# Fitting a minibinder to a polyketide cyclase

An arginine on one helix of this polyketide cyclase meets the binder in more than one way: glutamine, isoleucine and leucine side chains gather against it, and its backbone takes part in a hydrogen bond. Around it lies a mix of charged and nonpolar surface.

The target sequence: MSKLKNNVEKLNALIREGKIREAFEKYYGDDVITQVNGNPPIHGKEANRKREVIFLQEIEKLNNAEINSVTFGGTEDNISMTEWAINIENKEGVKKIIYRVNVQHWKDNKIIDEKIYFCGDQKF

The starting minibinder, 66 residues long: SIERLKELMSKFAAMDPEERQKMVEDMETDGLEELLAELEAYNAKNNTNSGQLFILMIMVVLAERQ

In silico complex, binder last:
Amino acid sequence: MSKLKNNVEKLNALIREGKIREAFEKYYGDDVITQVNGNPPIHGKEANRKREVIFLQEIEKLNNAEINSVTFGGTEDNISMTEWAINIENKEGVKKIIYRVNVQHWKDNKIIDEKIYFCGDQKF
Amino acid sequence: SIERLKELMSKFAAMDPEERQKMVEDMETDGLEELLAELEAYNAKNNTNSGQLFILMIMVVLAERQ
């Protein structure tokens, strides 16, 4: 198994187990840049940690997460794309499914760039 | 003690975002550092969404005090 595939498998396993903090802290680089749907990018691990705080404030719990597909590519075998269906329960007890694609660029076993794509309004 | 930690975690989980932020910001740095170590140890064996949130909020506040 390639290093890329192994890292992606381990990252995704943590997410499926609801270990969001561990996944973020272990696999995201200190200078990571993230971007959602063409919104202004967020630079650096500290600023992105604040976004993880916001995300975790909006959900009561993650019930499960399903991987619909995983694809690997890039000219240096350094890009992964994971298609998620994430089942959450919000603060009001309403069950919702978050559908999104995470496009991740890897260097030195860390995500250095991540683009997150979804359609529509993902209000929790 | 573990029981005191569980009580604190339960209180945190029941709070809204503003209450959580105030709780963490009102603690002294040494107290936050001690709590962070306790939470990390507990959450490694008993992962919860609110536990992860608590840890991350403490890390954010500690970084801002640097």

That arginine is target R21, and the binder covers it and its surroundings mainly with its fourth helix. All structures and binding effects here come from computation, not measurement.

Each mutant is built from the best design so far, called the baseline, and compared with it. Residues belong to the binder unless marked as the target's.

## 1. What happens with P to T at position 17, N to V at 47 and L to F at 53?

P17 rests on target Q57, N47 on target K19, and L53 against target V53, L56 and Q57. The mutant ranks far lower, and no reliable bound structure emerges. Phenylalanine may be too bulky for leucine's place, though any of the substitutions could be responsible.

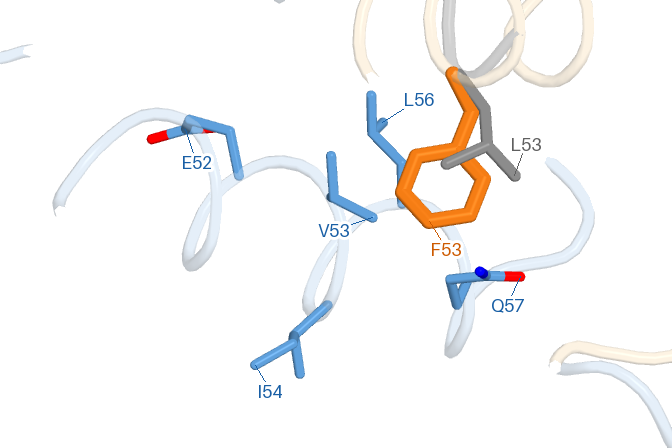
L to F at position 53, overlaid on the baseline pose near target V53, L56 and Q57, with the old side chain gray, the new one orange and target residues blue. In every panel, a dashed line is a polar contact in that particular model; some don't hold up in repeat predictions, and the text doesn't count them.

## 2. What does A to N at position 63 do?

A63, on the fourth helix, only grazes target E46. Predicted binding is about the same, so the baseline stays. Asparagine reaches target E46 and hydrogen-bonds to it, but the bond may merely repay the cost of taking both groups away from water.

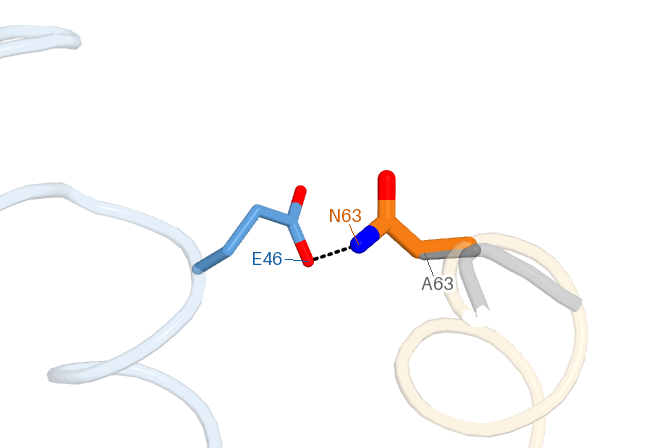
A to N at position 63, beside target E46.

## 3. How about P to Q at position 17, N to E at 47 and M to H at 57?

P17 and N47 contact target Q57 and K19, while M57 lies against target V53. The modelled interaction gets much weaker, leaving the binder's placement uncertain. Polar histidine may be a poor partner for valine, but its effect is not isolated.

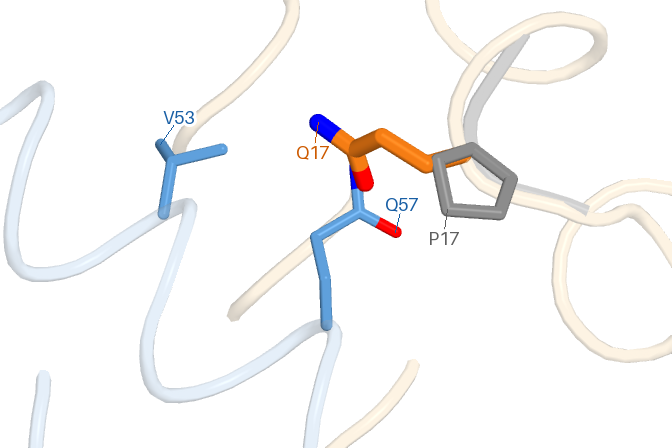
P to Q at position 17, overlaid on the baseline pose near target V53 and Q57.

## 4. What follows from L to I at position 56, M to F at 59 and E to D at 64?

Along the fourth helix, binder L56 touches target R21 and R49, M59 touches target E25 and R49, and E64 forms a salt bridge with target K50. These substitutions are predicted to destabilize the complex greatly, and they yield no dependable pose. Each keeps its broad chemical class, so branching, bulk or reach probably matters.

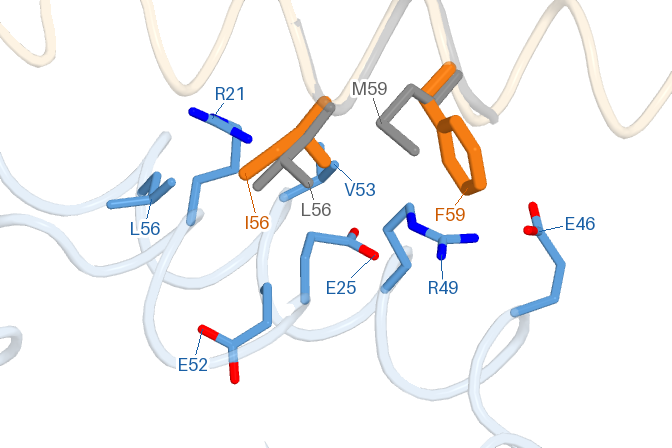
L to I at position 56 and M to F at 59, overlaid on the baseline pose near target R21, E25 and R49.

## 5. What comes of M to Q at position 57, A to Q at 63 and E to K at 64?

M57 covers target V53, A63 brushes target E46, and E64 pairs with target K50. This mutant is far inferior by the score and cannot be placed with confidence. One plausible contributor is the charge reversal, which would set a lysine against the target's lysine.

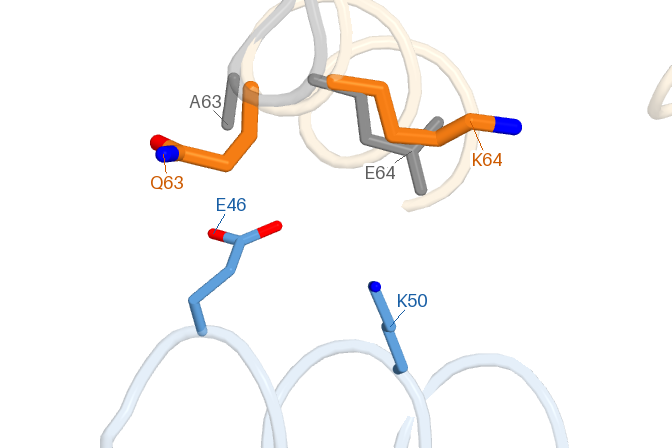
A to Q at position 63 and E to K at 64, overlaid on the baseline pose near target E46 and K50.

## 6. What does N to T at position 43 do?

N43, on the third helix, makes only glancing contact with target R21. The mutant ranks higher and becomes the baseline. T43 has no lasting target contact. Elsewhere, R20 is no longer close to the similarly charged target K91, which might ease repulsion, but the contacts offer no firm explanation.

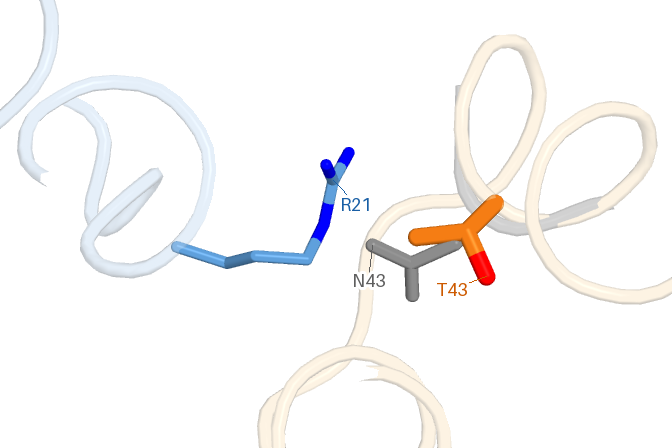
N to T at position 43, near target R21.

## 7. How about N to D at position 47, V to Y at 60 and A to E at 63?

In this baseline, N47 skims target E17, G18 and K19, V60 sits against target R49 and K50, and A63 rests on target E46. The combination is predicted to weaken binding sharply, with no trustworthy pose. Tyrosine may crowd valine's space, and the new acids could repel target E17 and E46.

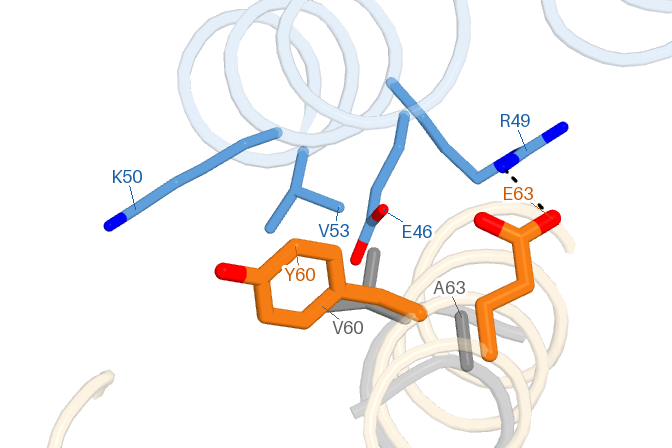
V to Y at position 60 and A to E at 63, with target E46, R49, K50 and V53.

## 8. What happens with P to Q at position 17, N to R at 49 and L to Y at 56?

P17 contacts target Q57, N49 just reaches target I59 and E60, and binder L56 lies against target R21 and R49. The mutant ranks much lower, and its bound arrangement is unresolved. Tyrosine may not fit between the target's arginines, although the other substitutions cannot be ruled out.

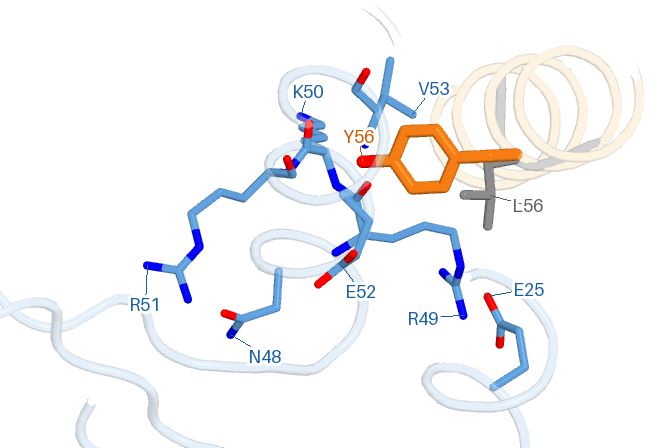
L to Y at position 56, overlaid on the baseline pose near target E25, R49, E52 and V53.

## 9. What follows from R to S at position 20, N to H at 47 and M to Y at 59?

R20 hydrogen-bonds to target Q57, N47 grazes target E17 through K19, and M59 leans on target E25 and R49. The modelled interaction becomes far weaker, without a convincing pose. Serine is probably too short to keep arginine's bond, and a rigid ring may replace flexible methionine poorly.

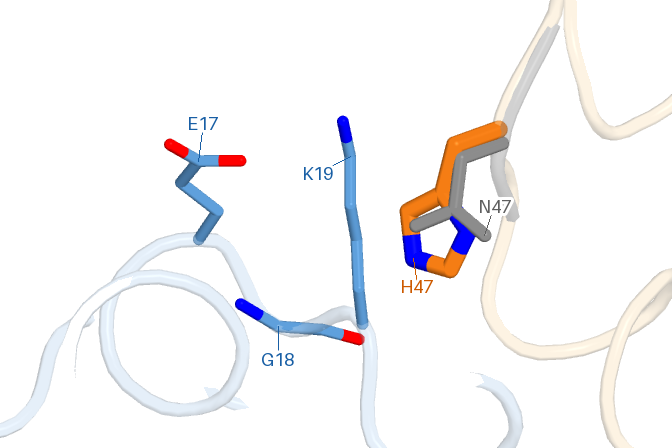
N to H at position 47, overlaid on the baseline pose near target E17, G18 and K19.

## 10. What comes of M to S at position 9, N to I at 49 and A to H at 63?

M9 has no regular target partner, N49 lightly touches target I59 and E60, and A63 meets target E46. Together the substitutions are predicted to strengthen binding, and all three enter the baseline.

I49 now nestles against target L56, I59, E60 and K61. H63 keeps the contact with target E46, S9 stays off the interface, and R20 is again near target K91. The likeliest source of the gain is isoleucine covering nonpolar surface that asparagine hardly used, though this mutant cannot apportion the credit.

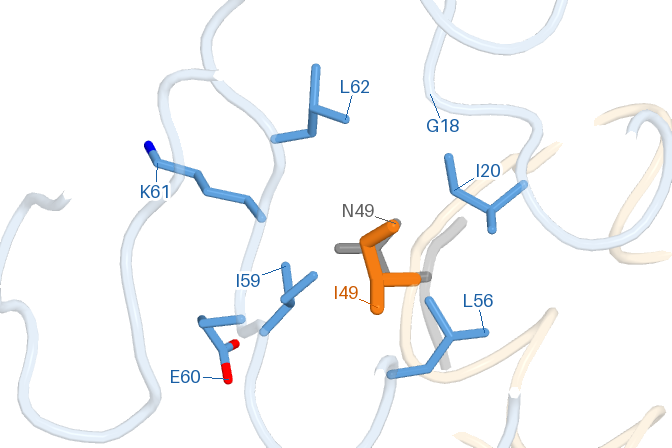
N to I at position 49, with target L56, I59, E60 and K61.

## 11. How about S to A at position 10, D to T at 16 and E to S at 28?

S10 and E28 make no sustained target contact, and the loop residue D16 only brushes target K91. The ranking is essentially unchanged, and the baseline stands. The contacts stay much the same too, suggesting that these peripheral positions have some latitude.

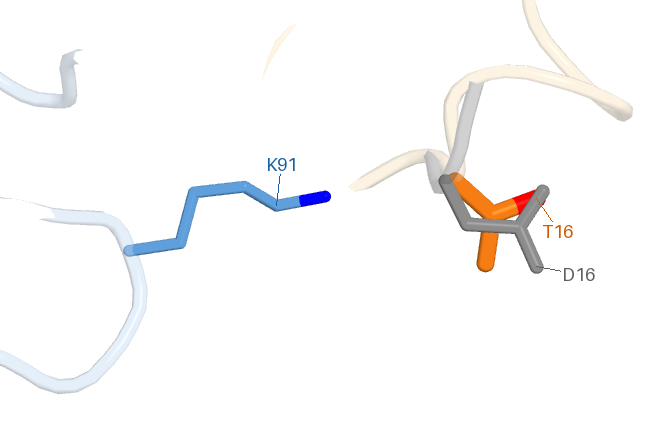
D to T at position 16, near target K91.

## 12. What happens with M to I at position 27, A to V at 41 and T to I at 43?

M27 lies in a loop and A41 and T43 in the third helix, none in steady contact with the target. By the score, the mutant is far inferior. The new side chains also stay clear, while N47 gains a hydrogen bond to target E17's backbone and contact with target K19. That does not explain the drop; the binder's own packing may be disturbed.

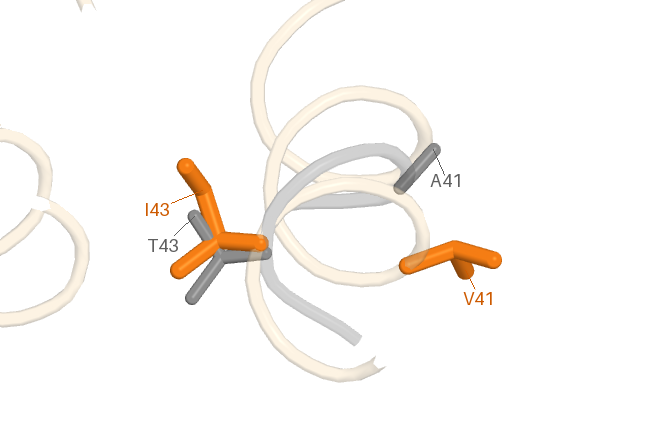
T to I at position 43 and A to V at 41, with no target residue close enough to draw.

## 13. What does E to L at position 64 do?

E64 supplies the salt bridge to target K50. This substitution alone is predicted to destabilize the complex severely, and the binder has no well-defined placement. Leucine cannot pair with lysine's charge, so the salt bridge probably helps anchor this end of the helix.

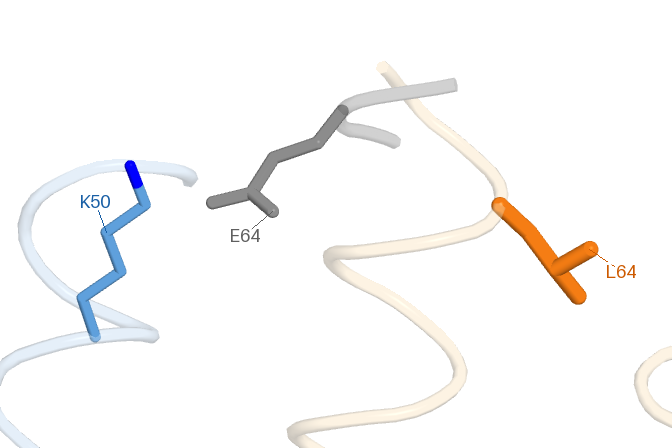
E to L at position 64, overlaid on the baseline pose beside target K50.

## 14. What follows from S to A at position 10, M to F at 23 and G to E at 31?

These residues sit on the first three helices without persistent target contacts. The modelled interaction holds about level, and the baseline is kept. The replacements do not engage the target either, which probably explains why so little changes.

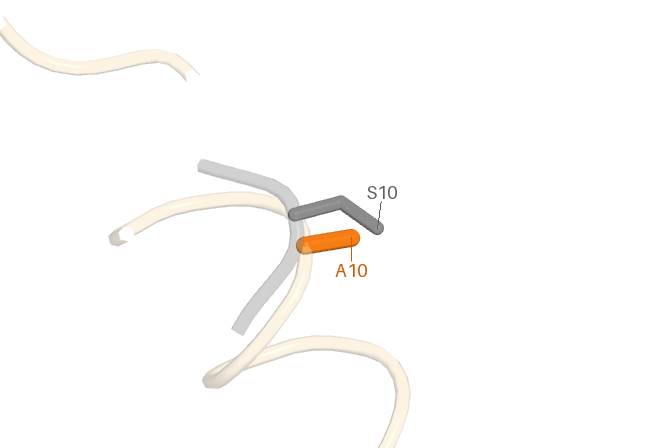
S to A at position 10, with no target residue within drawing range.

## 15. What comes of S to M at position 9, D to T at 16 and I to N at 49?

S9 is off the interface, D16 skims target K91, and I49 covers target L56, I59, E60 and K61. The mutant ranks far lower.

N49 trades that packing for a hydrogen bond to target I59's backbone, N47 bonds to target G18's backbone, and neither M9 nor T16 keeps a target contact. Since T16 is tolerated in mutant 11 and position 9 has no partner, losing isoleucine is the likeliest cause.

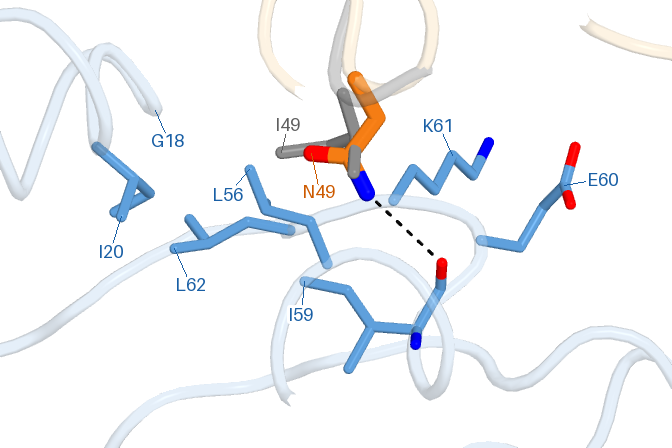
I to N at position 49, with target L56, I59, E60 and K61.

## 16. How about P to Q at position 17, R to K at 20 and M to F at 59?

P17 touches target Q57, R20 hydrogen-bonds to it, and M59 spans target E25 and R49. The set is predicted to weaken binding greatly.

Q17 contacts and bonds to target Q57, and N47 bonds to target E17's backbone. However, K20 loses arginine's bond while remaining near target K91, and F59 keeps only target R49. Those losses may outweigh the new bonds.

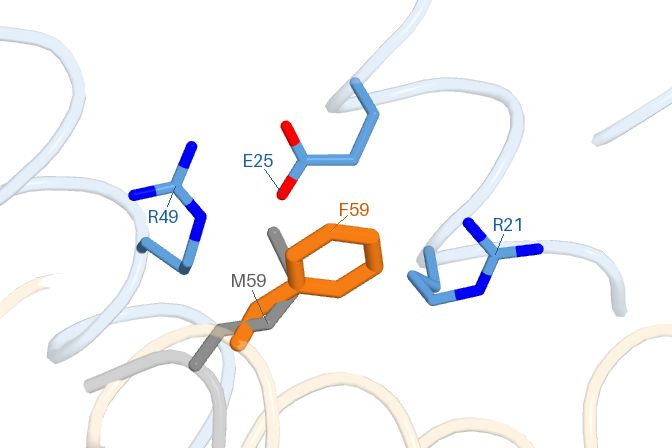
M to F at position 59, with target R21, E25 and R49.

## 17. What happens with I to S at position 49, I to Y at 55 and M to W at 59?

I49 occupies the patch around target I59, I55 rests on target R21, and M59 meets target E25 and R49. The modelled interaction gets far weaker, with no reliable structure to inspect. Serine would probably leave the patch underfilled, while the large rings could crowd the target's arginines.

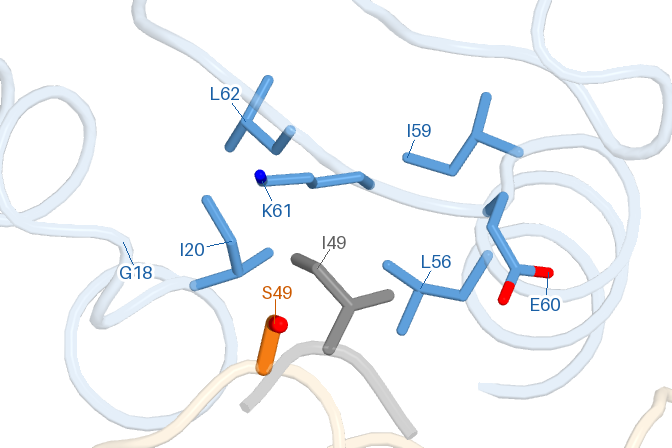
I to S at position 49, with target L56, I59, E60 and K61.

## 18. What follows from N to D at position 47, I to A at 49 and E to L at 64?

N47 brushes target E17 through K19, I49 lies against target I59 and its neighbours, and E64 pairs with target K50. This mutant ranks much lower, and its pose is uncertain. Leucine at 64 is damaging by itself in mutant 13, so little can be inferred about the other two.

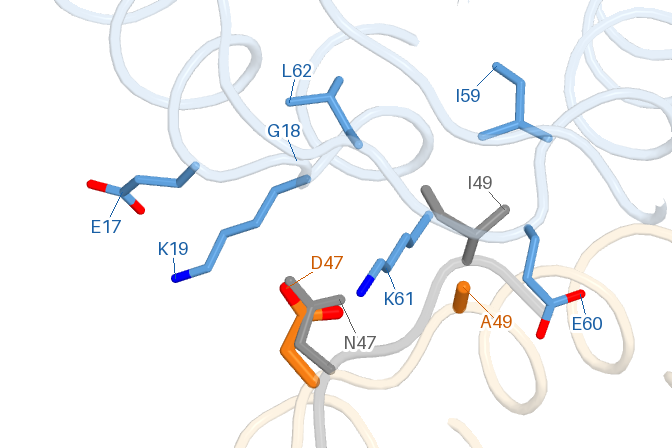
I to A at position 49 and N to D at 47, overlaid on the baseline pose near target E17 through K19 and I59 through L62.

## 19. What does R to L at position 20 do?

R20, on the second helix, bonds to target Q57 and lies near the positive charge of target K91. The mutant is greatly inferior by the score. L20 holds no target contact, although binder L56 picks up target E52 and M57 picks up target Q57. Arginine's long, hydrogen-bonding reach appears to be worth more than any repulsion it brings.

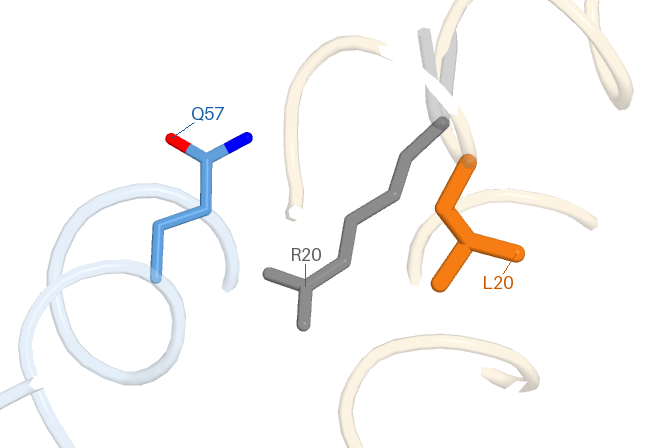
R to L at position 20, near target Q57.

## The resulting design

The best design is mutant 10, which ranks far higher than the start and has a confidently predicted interface. It carries M to S at position 9, N to T at 43, N to I at 49 and A to H at 63.

Its sequence: SIERLKELSSKFAAMDPEERQKMVEDMETDGLEELLAELEAYTAKNNTISGQLFILMIMVVLHERQ

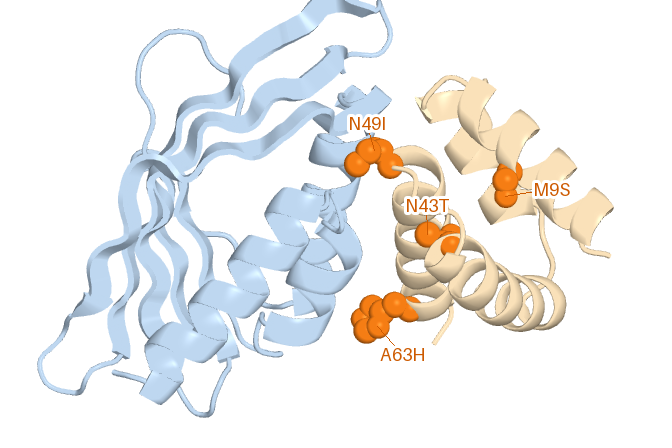
The whole final complex, with the target pale blue, the binder pale orange and side chains that differ from the start as orange spheres.

## What this target wants

The predictions favor a helix with a mostly nonpolar, nonaromatic face. I49, L53 and M57 cover the region of target V53, L56 and I59, while binder I55, L56, M59 and V60 lie along target R21, R49 and K50, whose long side chains offer packing surface as well as charge.

Polar anchors complete the interface. Single substitutions support glutamate at 64 for target K50 and arginine at 20 for target Q57. Q52 hydrogen-bonds to the backbone of target G18, I20 and R21, though it is never varied. Threonine is preferred over asparagine at 43 for unclear reasons, and position 63 accepts alanine, asparagine or histidine.

The predictions argue against replacing R20 or E64 with leucine. More tentatively, because the evidence comes from combined substitutions, they disfavor small or polar residues at 49, polar ones at 57, and aromatic rings at 53, 55, 56, 59 and 60. They also give little reason to trade close packing for an extra hydrogen bond.